# Shaping an antibody interface against HesB

The starting design is an antibody Fv, made of VH and VL domains, modelled against the Fe-S cluster assembly protein HesB from a Streptosporangiales bacterium. All structures and binding effects described here, however plausible, come from computation rather than measurement.

Target: MLALTDNAVSVIRQLASTTETPETTGVRIATSDEETLSLALAPEATDGDQVVENQGARVYLAGDAATLLNDRTLDAAVEEDGSVQFFVAPDAPETPQEG

Starting design: VH: EVQLVESGGGLVKPGGSLKLSCAASGFTFSNFAMSWVRQSPEKRLEWVATISPNGGITYYPDSVKGRFTISRDNAKNTLYLQMSSLRSDDTAIYYCTRDLMLLFVLGYWGQGTILTVSS VL: DIVVTQSPKFMSTSAGDRVSITCKARQDISLFLNWYQQKPGQSPKLLIYRASFRHTGVPDRFTGSGSGTDFTLTISSVQSEDVADYFCQQERTVHMTFGAGTKLELK

The two are predicted to dock like this:
């Protein structure tokens, strides 16, 4: 199952709350023909989606995205210009890497 | 089409420093994590560094930690590797790589630039 | 770091043969195993990711299988252009590691 960092939870909740959208609004992740992940707000799950929920943040995983992201961690950051950047990370080693 | 072109390799004495560059084109550079991977003369592949899409998070193996710094300039579509305290076992071809979509899937590789460290 | 071990180190085969290369991880890495091809004089190229997904443009004669600790790359009918070194790579953690490689030659 895909895990969400505290940053990702916070960002997803913020994105879902800044529009006039249903309470079920979350981020939907799908694969593209170009072997990239596409992320967009979705008001609800599509039939066949895997649903990940953590502390009011919802992620909907379509098709191959659910398989490819299984046992990974979704993280997020807000850039200085206000744009949101999501990224997927493997598990950290036992010793933290500080750069 | 994804293109990655490394440059900056050369001959350096032990203890020296060198900065590698990788010019990226054919994709939105700031959307992707980037890595450096090296290949020894014995053909062994070793991961060297990874940097997140916005540059805020970096990862290194113990073999280079504290000596190498990965960085990126998203305005210039360029990835960098600053290397210092170089040793003979840093001799390798250094490849710039772009993540596919799952942070450590090395989807696209440049042609490499050669670093030789010798006295 | 997670060690992955490839076998065989060398393989000599005839065009049209079916060949398999194995990669064994010392611990469970789920599906986090990728395969690369490096033709003589070229950089590595991704073949298979997440154990079984073919990268765009990879011929369907290349298949990956396995999970957990044991993984296999199979070439169903070897072509002359498949002469290369093949590497597996685990990405279960941020500290990715590569196998030592398998050299495939034609007789």
């Amino acid at each position: 199952m895909l895990a969400l960092t505290d940053n990702a939870v916070s960002v997803i909740r913020q994105l879902a709350s800044t529009t006039e959208t249903p309470e079920t609004t979350g981020v939907r992740i799908a694969t593209s023909d170009e072997e990239t992940l596409s992320l967009a707000l979705a008001p609800e799950a599509t039939d066949g989606d895997q649903v990940v929920e953590n502390q009011g943040a919802r992620v909907y995983l379509a098709g191959d995205a659910a398989t490819l992201l299984n046992d990974r961690t979704l993280d997020a950051a807000v850039e200085e210009d206000g744009s949101v950047q999501f990224f997927v990370a493997p598990d950290a080693p036992e010793t933290p890497q500080e750069g | 089409e994804v293109q990655l072109v490394e440059s900056g390799g050369g001959l350096v004495k032990p203890g020296g420093s060198l900065k590698l560059s990788c010019a990226a084109s054919g994709f939105t550079f700031s959307n992707f994590a980037m890595s450096w991977v090296r290949q020894s003369p014995e053909k062994r592949l070793e991961w060297v560094a990874t940097i997140s899409p916005n540059g805020g998070i970096t990862y290194y193996p113990d073999s280079v930690k504290g000596r190498f710094t990965i960085s990126r300039d998203n305005a210039k579509n360029t990835l960098y590797l600053q290397m210092s305290s170089l040793r003979s076992d840093d001799t390798a071809i250094y490849y710039c790589t772009r993540d596919l979509m799952l942070l450590f899937v090395l989807g696209y590789w440049g042609q490499g630039t050669i670093l030789t460290v010798s006295s | 770091d997670i060690v992955v071990t490839q076998s065989p180190k060398f393989m000599s085969t005839s065009a049209g043969d079916r060949v398999s290369i194995t990669c064994k991880a010392r611990q469970d890495i789920s599906l986090f195993l990728n395969w690369y091809q490096q033709k003589p004089g070229q950089s590595p190229k991704l073949l298979i990711y997440r154990a079984s997904f073919r990268h765009t443009g990879v011929p369907d004669r290349f298949t990956g299988s396995g999970s957990g600790t044991d993984f296999t790359l199979t070439i169903s009918s070897v072509q002359s252009e498949d002469v290369a070194d093949y590497f597996c790579q685990q990405e279960r953690t941020v500290h990715m590691t590569f196998g030592a490689g398998t050299k495939l030659e034609l007789k």

Residues are numbered sequentially along each chain, not by an antibody scheme. VH rests against the target's strands at L37, Q85 and F87. VL covers a helical patch at target D64, T67 and L68, and VL E91 forms a salt bridge with target R72 in a nearby loop. Both domains reach target E35 and P90. Each design adds mutations to the current lead, initially this Fv, and is compared with it.

## 1. VH L100Y + VL S30G

This pair is predicted to be strongly deleterious. In the lead, VH L100 in CDR-H3 packs against target E35, while VL S30 in CDR-L1 only grazes target D71. The mutant has no reliable bound model. Tyrosine may be too bulky here, but the two mutations cannot be separated, and neither is kept.

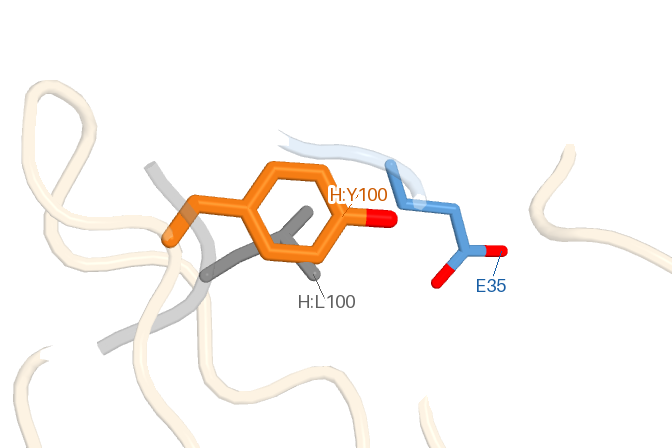
VH L100Y beside target E35, with the old side chain gray, the new one orange and the target blue. Here and below, any dashes link polar atoms that lie close in one sampled model; some don't hold up in repeat predictions, and the text doesn't count them.

## 2. VL R92L

Computed binding goes down sharply. VL R92, in CDR-L3, forms a salt bridge with target D91 but also lies near the like charge of target R72. Leucine can do neither, and the complex can no longer be placed with confidence. The bridge may matter in this particular lead, though that does not establish a general need for charge. Arginine stays.

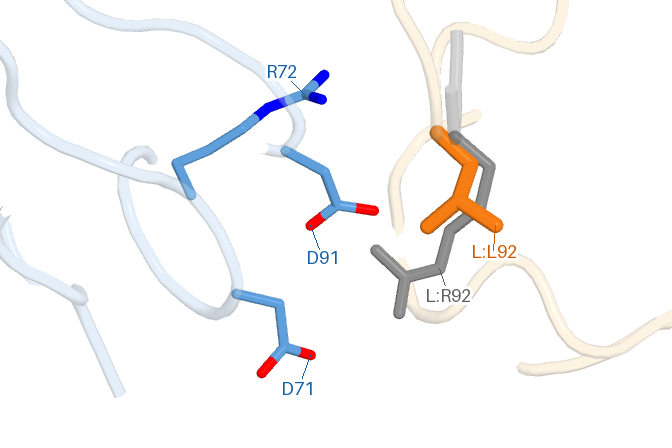
VL R92L with target D71, R72 and D91.

## 3. VH A33L + VH M101K

The combination is predicted to improve binding. VH A33 in CDR-H1 has no steady contact, whereas leucine just reaches target F87 and V88. In CDR-H3, VH M101 packs against target E35, T36 and L37, while lysine only brushes the last two.

VH L100 also leaves target E35, but VH L102 now packs against target L37, F87 and V88. This suggests that the loop settles onto the hydrophobic strand surface. Neither mutation can be credited alone, and both enter the current lead.

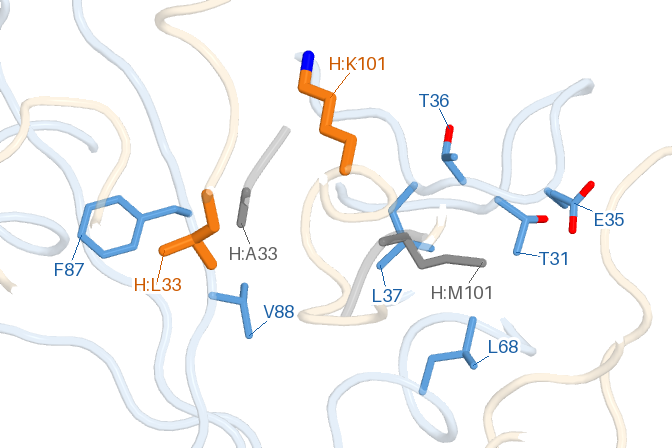
VH M101K and VH A33L with target residues including E35, T36, L37, F87 and V88.

## 4. VL Y49K

Lysine here is predicted to impair binding severely. VL Y49 is a framework residue, yet it hydrogen-bonds to the backbone of target E35 and packs on target L68. A positive charge might seem to suit the nearby glutamate, but no dependable pose emerges. The flexible chain probably cannot replace a rigid ring with a hydroxyl at its tip, and tyrosine is retained.

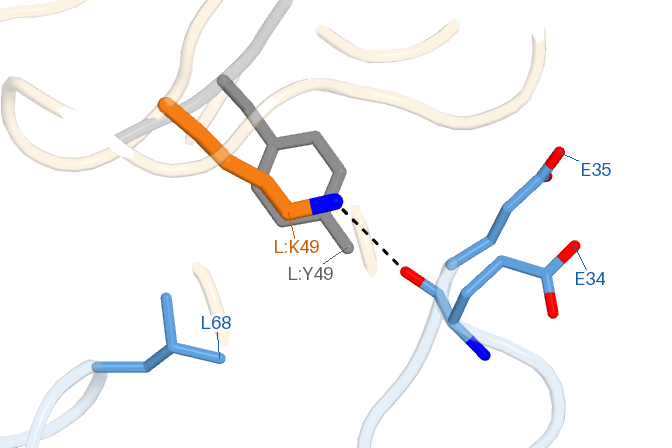
VL Y49K near target E34, E35 and L68.

## 5. VH Y59F + VL Y49D

Computed binding falls steeply, and the binding mode becomes uncertain. VH Y59 in CDR-H2 makes only glancing contact with target A89, and phenylalanine merely removes its hydroxyl. Aspartate at VL 49 removes the ring that covers target L68 and brings a negative charge toward target E35. That is the likelier cause, and the lead is unchanged.

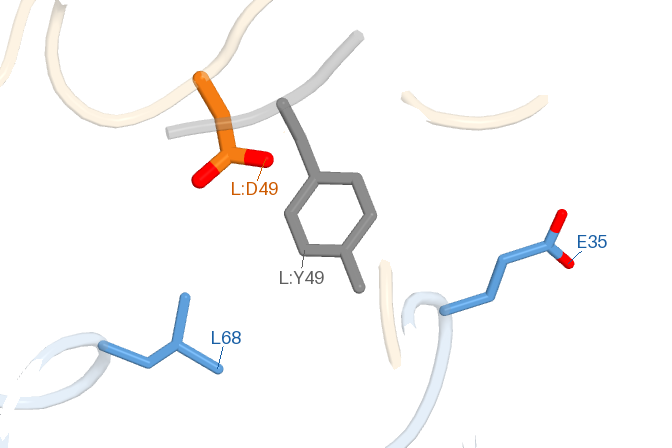
VL Y49D with target E35 and L68.

## 6. VH S52K + VH F104V

Together these mutations are predicted to be deleterious. At VH 52 in CDR-H2, lysine keeps serine's contact with target F87 and adds a salt bridge to target D75. At VH 104 in CDR-H3, valine keeps phenylalanine's contact with target P90 and adds target V88. Further contacts appear elsewhere, so the contacts do not explain the decline. A new salt bridge need not repay the cost of stripping water from its charges. Both mutations are dropped.

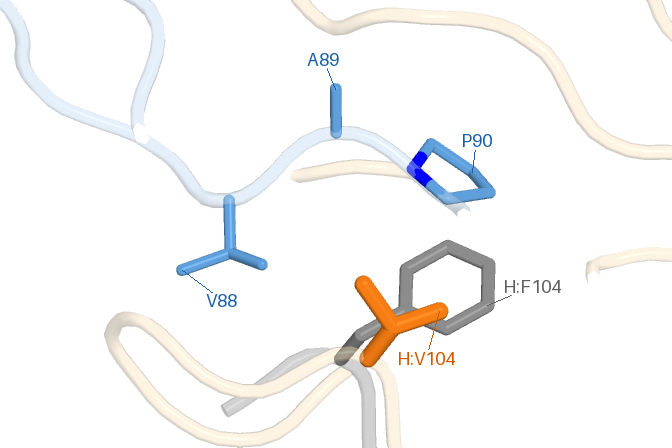
VH F104V against target V88, A89 and P90.

## 7. VH F104R + VL E91D

Computed binding goes down. The shorter aspartate at VL 91 preserves both the salt bridge and the backbone hydrogen bond to target R72. Arginine at VH 104 trades packing on target P90 for contact with target V88 and a hydrogen bond to the backbone of target A89. It also comes close to target R72, while VH L102 loses target V88. Repulsion between the arginines is a plausible cause, and the pair is set aside.

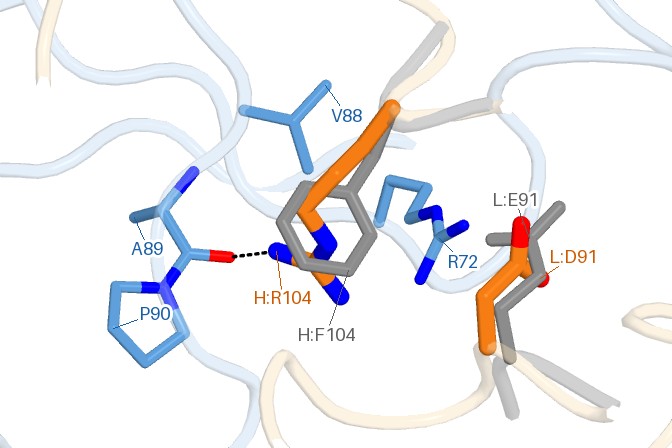
VH F104R and VL E91D with target R72, V88, A89 and P90.

## 8. VH F104Y + VL Y49M

The predicted effect is strongly deleterious, leaving no trustworthy model of the complex. VH 104 gains a hydroxyl on the ring that packs against target P90. Methionine at VL 49 is hydrophobic enough for target L68, but lacks tyrosine's flat shape and its hydroxyl for bonding to target E35. Either mutation could contribute, and neither is adopted.

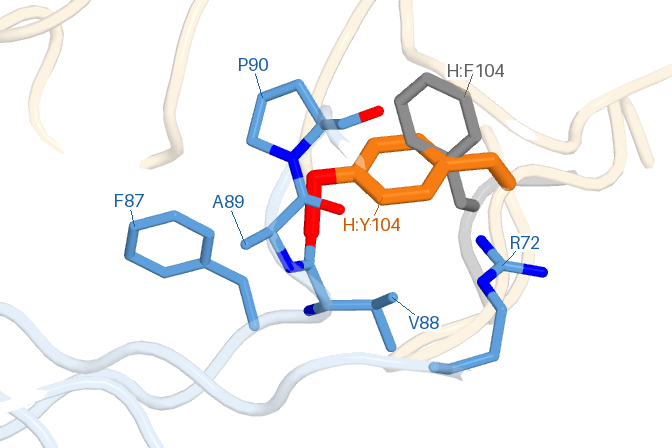
VH F104Y among target R72, F87, V88, A89 and P90.

## 9. VL V94T

This mutation is predicted to be beneficial. Threonine resembles valine in shape, and both pack on target P90 from CDR-L3. The gains lie elsewhere: VH L33 packs on target F87, VH I57 on target P93 and VH F104 on target A89. A more polar side chain at this edge may let the Fv seat itself differently. VL T94 joins the current lead.

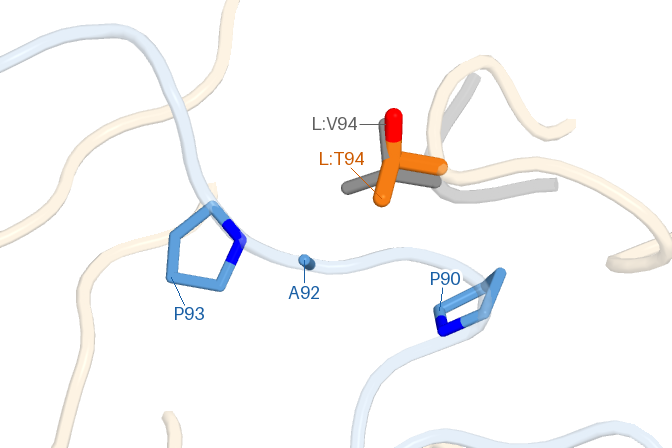
VL V94T beside target P90, A92 and P93.

## 10. VH S30T + VL F32W + VL R50Y

These three mutations are predicted to impair binding. In CDR-H1, VH S30 hydrogen-bonds through its backbone to target Q85, whereas threonine only skims target E79 and Q85. In CDR-L1, tryptophan at VL 32 keeps target R72 but exchanges target D71 for L68 and N70.

In CDR-L2, tyrosine at VL 50 replaces a charge repulsion with a hydrogen bond to target R72, yet gives up the bond to the backbone of target L68. VH L102 also loses target F87. The losses apparently outweigh the gains, so the lead stands.

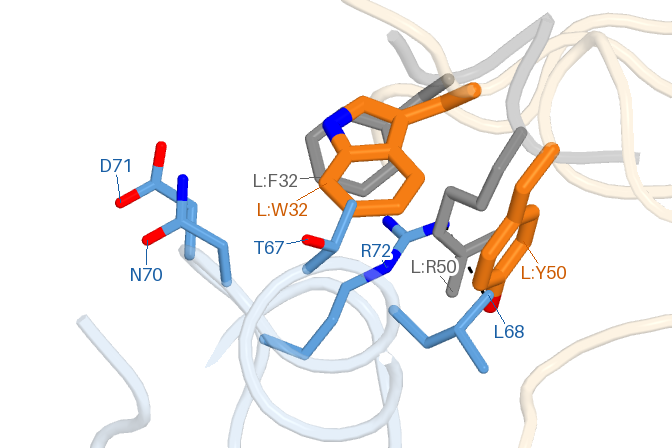
VL F32W and VL R50Y with target T67, L68, N70, D71 and R72.

## 11. VH Y59P + VH L103F

Computed binding drops heavily, and no convincing pose remains. VH L103 in CDR-H3 packs against target L37 and L68, where a larger, rigid ring may not fit. VH Y59 has only marginal contacts, but proline could distort its backbone. Either explanation is possible, and both mutations are discarded.

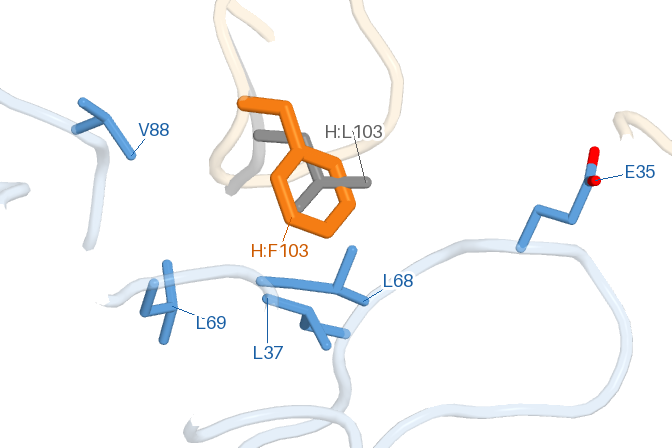
VH L103F among target E35, L37, L68, L69 and V88.

## 12. VH N31D

Aspartate is predicted to be deleterious. VH N31 in CDR-H1 lightly touches target F86, and its replacement makes no lasting contact. VH I57 meanwhile shifts from target P93 to F87. These small changes explain little, although extra negative charge may be unwelcome near this acidic target. Asparagine remains in the lead.

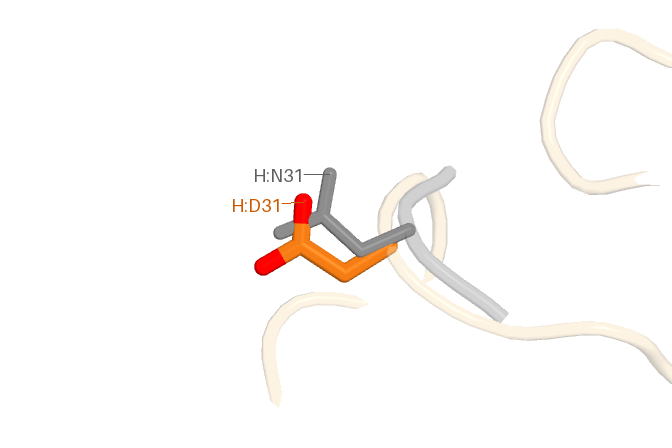
VH N31D, with no target residue near enough to be drawn.

## 13. VH F104Y + VL F32W + VL R54S

The trio is predicted to impair binding greatly. Tyrosine at VH 104 keeps the packing on target A89 and P90. Tryptophan at VL 32 keeps target R72 but again leaves target D71, this time for N70. VL 54, in CDR-L2, has no steady contact before or after. Such modest changes do not account for so large a loss, and none is carried forward.

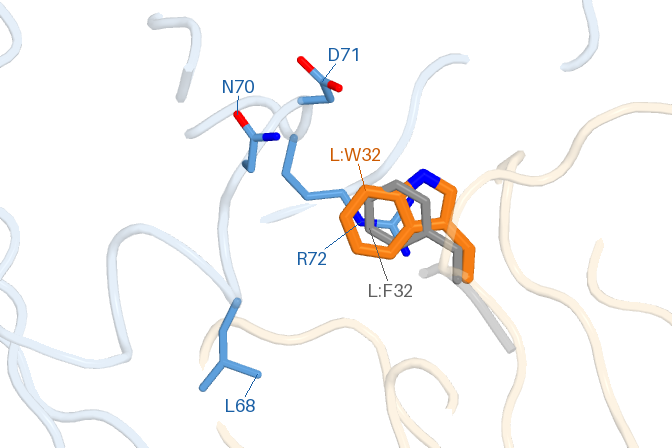
VL F32W with target L68, N70, D71 and R72.

## 14. VH N31S + VL S30G + VL E91D

Computed binding goes up. Serine at VH 31 replaces a faint contact with target F86 by a hydrogen bond to target Q85. VL 30 stays clear of the target, and VL D91 keeps both of glutamate's bonds to target R72. VH F104 now packs on that arginine too, perhaps because the shorter acid draws it closer.

Credit cannot be divided, and all three enter the current lead. Their success suggests that the VH mutations were the larger problem in designs 1 and 7.

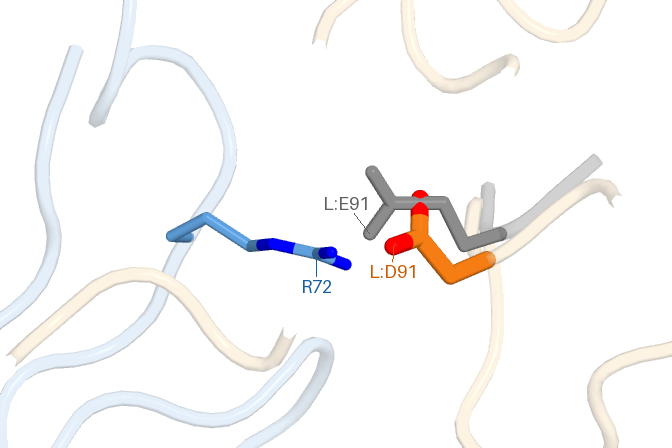
VL E91D beside target R72.

## 15. VH Y59M + VL Y49N

This design is predicted to be strongly deleterious. Methionine at VH 59 loses a slight contact with target A89. VL Y49 packs on target T36 and L68 in the current lead, but asparagine hardly reaches L68. VH L103 also loses target T36, and new hydrogen bonds from VL H55 to target E35 do not compensate. The pattern again points to the ring at VL 49, and the lead is retained.

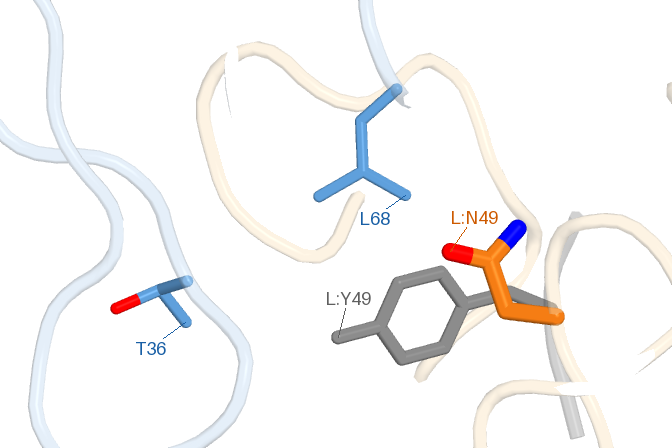
VL Y49N with target T36 and L68.

## 16. VH S31Y + VL R92F

The pair is predicted to be neutral. Tyrosine at VH 31 replaces the hydrogen bond to target Q85 with packing. VL R92 now only skirts target D71, R72 and P90, and phenylalanine similarly grazes the last two. Unlike in design 2, there is no salt bridge to lose, which may explain the tolerance. The lead does not change.

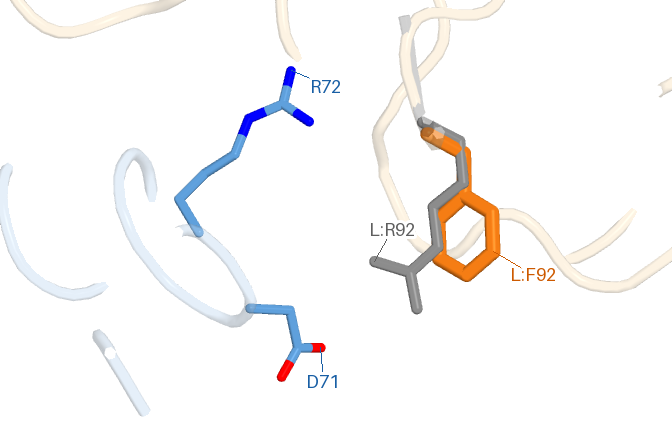
VL R92F near target D71 and R72.

## 17. VH P53R + VH N54D

Computed binding goes down substantially. In CDR-H2, VH P53 packs on target F87 and VH N54 on target A77. Arginine instead hydrogen-bonds to target Q85 and the backbone of target F86, while aspartate loses contact. VH S52 also leaves target F87, and VH L103 and VL Y49 leave target T36. The new polar bonds, including some from VL to target E35, seem a poor exchange for close packing. Neither mutation is kept.

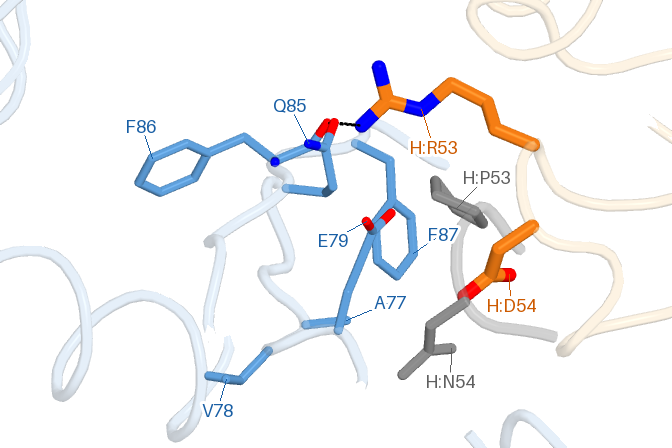
VH P53R and VH N54D with target A77, V78, E79, Q85, F86 and F87.

## The final design

Design 14 is the best overall, with a confidently modelled interface and far better predicted binding than the start. It carries VH N31S + A33L + M101K and VL S30G + E91D + V94T.

Final design: VH: EVQLVESGGGLVKPGGSLKLSCAASGFTFSSFLMSWVRQSPEKRLEWVATISPNGGITYYPDSVKGRFTISRDNAKNTLYLQMSSLRSDDTAIYYCTRDLKLLFVLGYWGQGTILTVSS VL: DIVVTQSPKFMSTSAGDRVSITCKARQDIGLFLNWYQQKPGQSPKLLIYRASFRHTGVPDRFTGSGSGTDFTLTISSVQSEDVADYFCQQDRTTHMTFGAGTKLELK

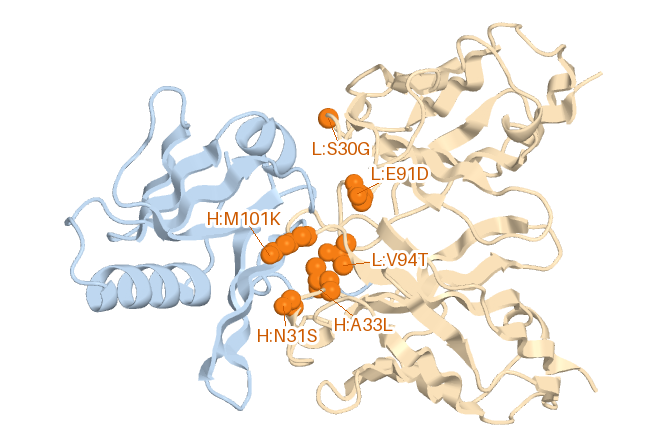
The final complex, with the target pale blue, the binder pale orange and the side chains that differ from the start as orange spheres.

## What this target wants

The predictions favor close, largely hydrophobic packing on the target's strands. VH L102 lies against target I29, L37, L39 and F86 through V88, while VH L33, S52, P53 and I57 gather around target F87. They also favor leucine at VH 103, spanning target L37 and L68, and phenylalanine at VH 104, against target R72, A89 and P90.

On the helical side, the favored arrangement has VL Y49, R50 and F53 covering target L68, with VL F32 against the adjoining loop. Polar contacts complete the modelled interface: an acid at VL 91 pairs with target R72, VH R98 pairs with target E35, and VH S31 bonds to target Q85. Threonine is preferred to valine at VL 94.

The predictions argue most consistently against replacing VL Y49. They also disfavor aspartate at VH 31 and, though only tested in combinations, replacing VH F104, enlarging VL F32 or VH L103, and trading packing on target F87 for charged side chains.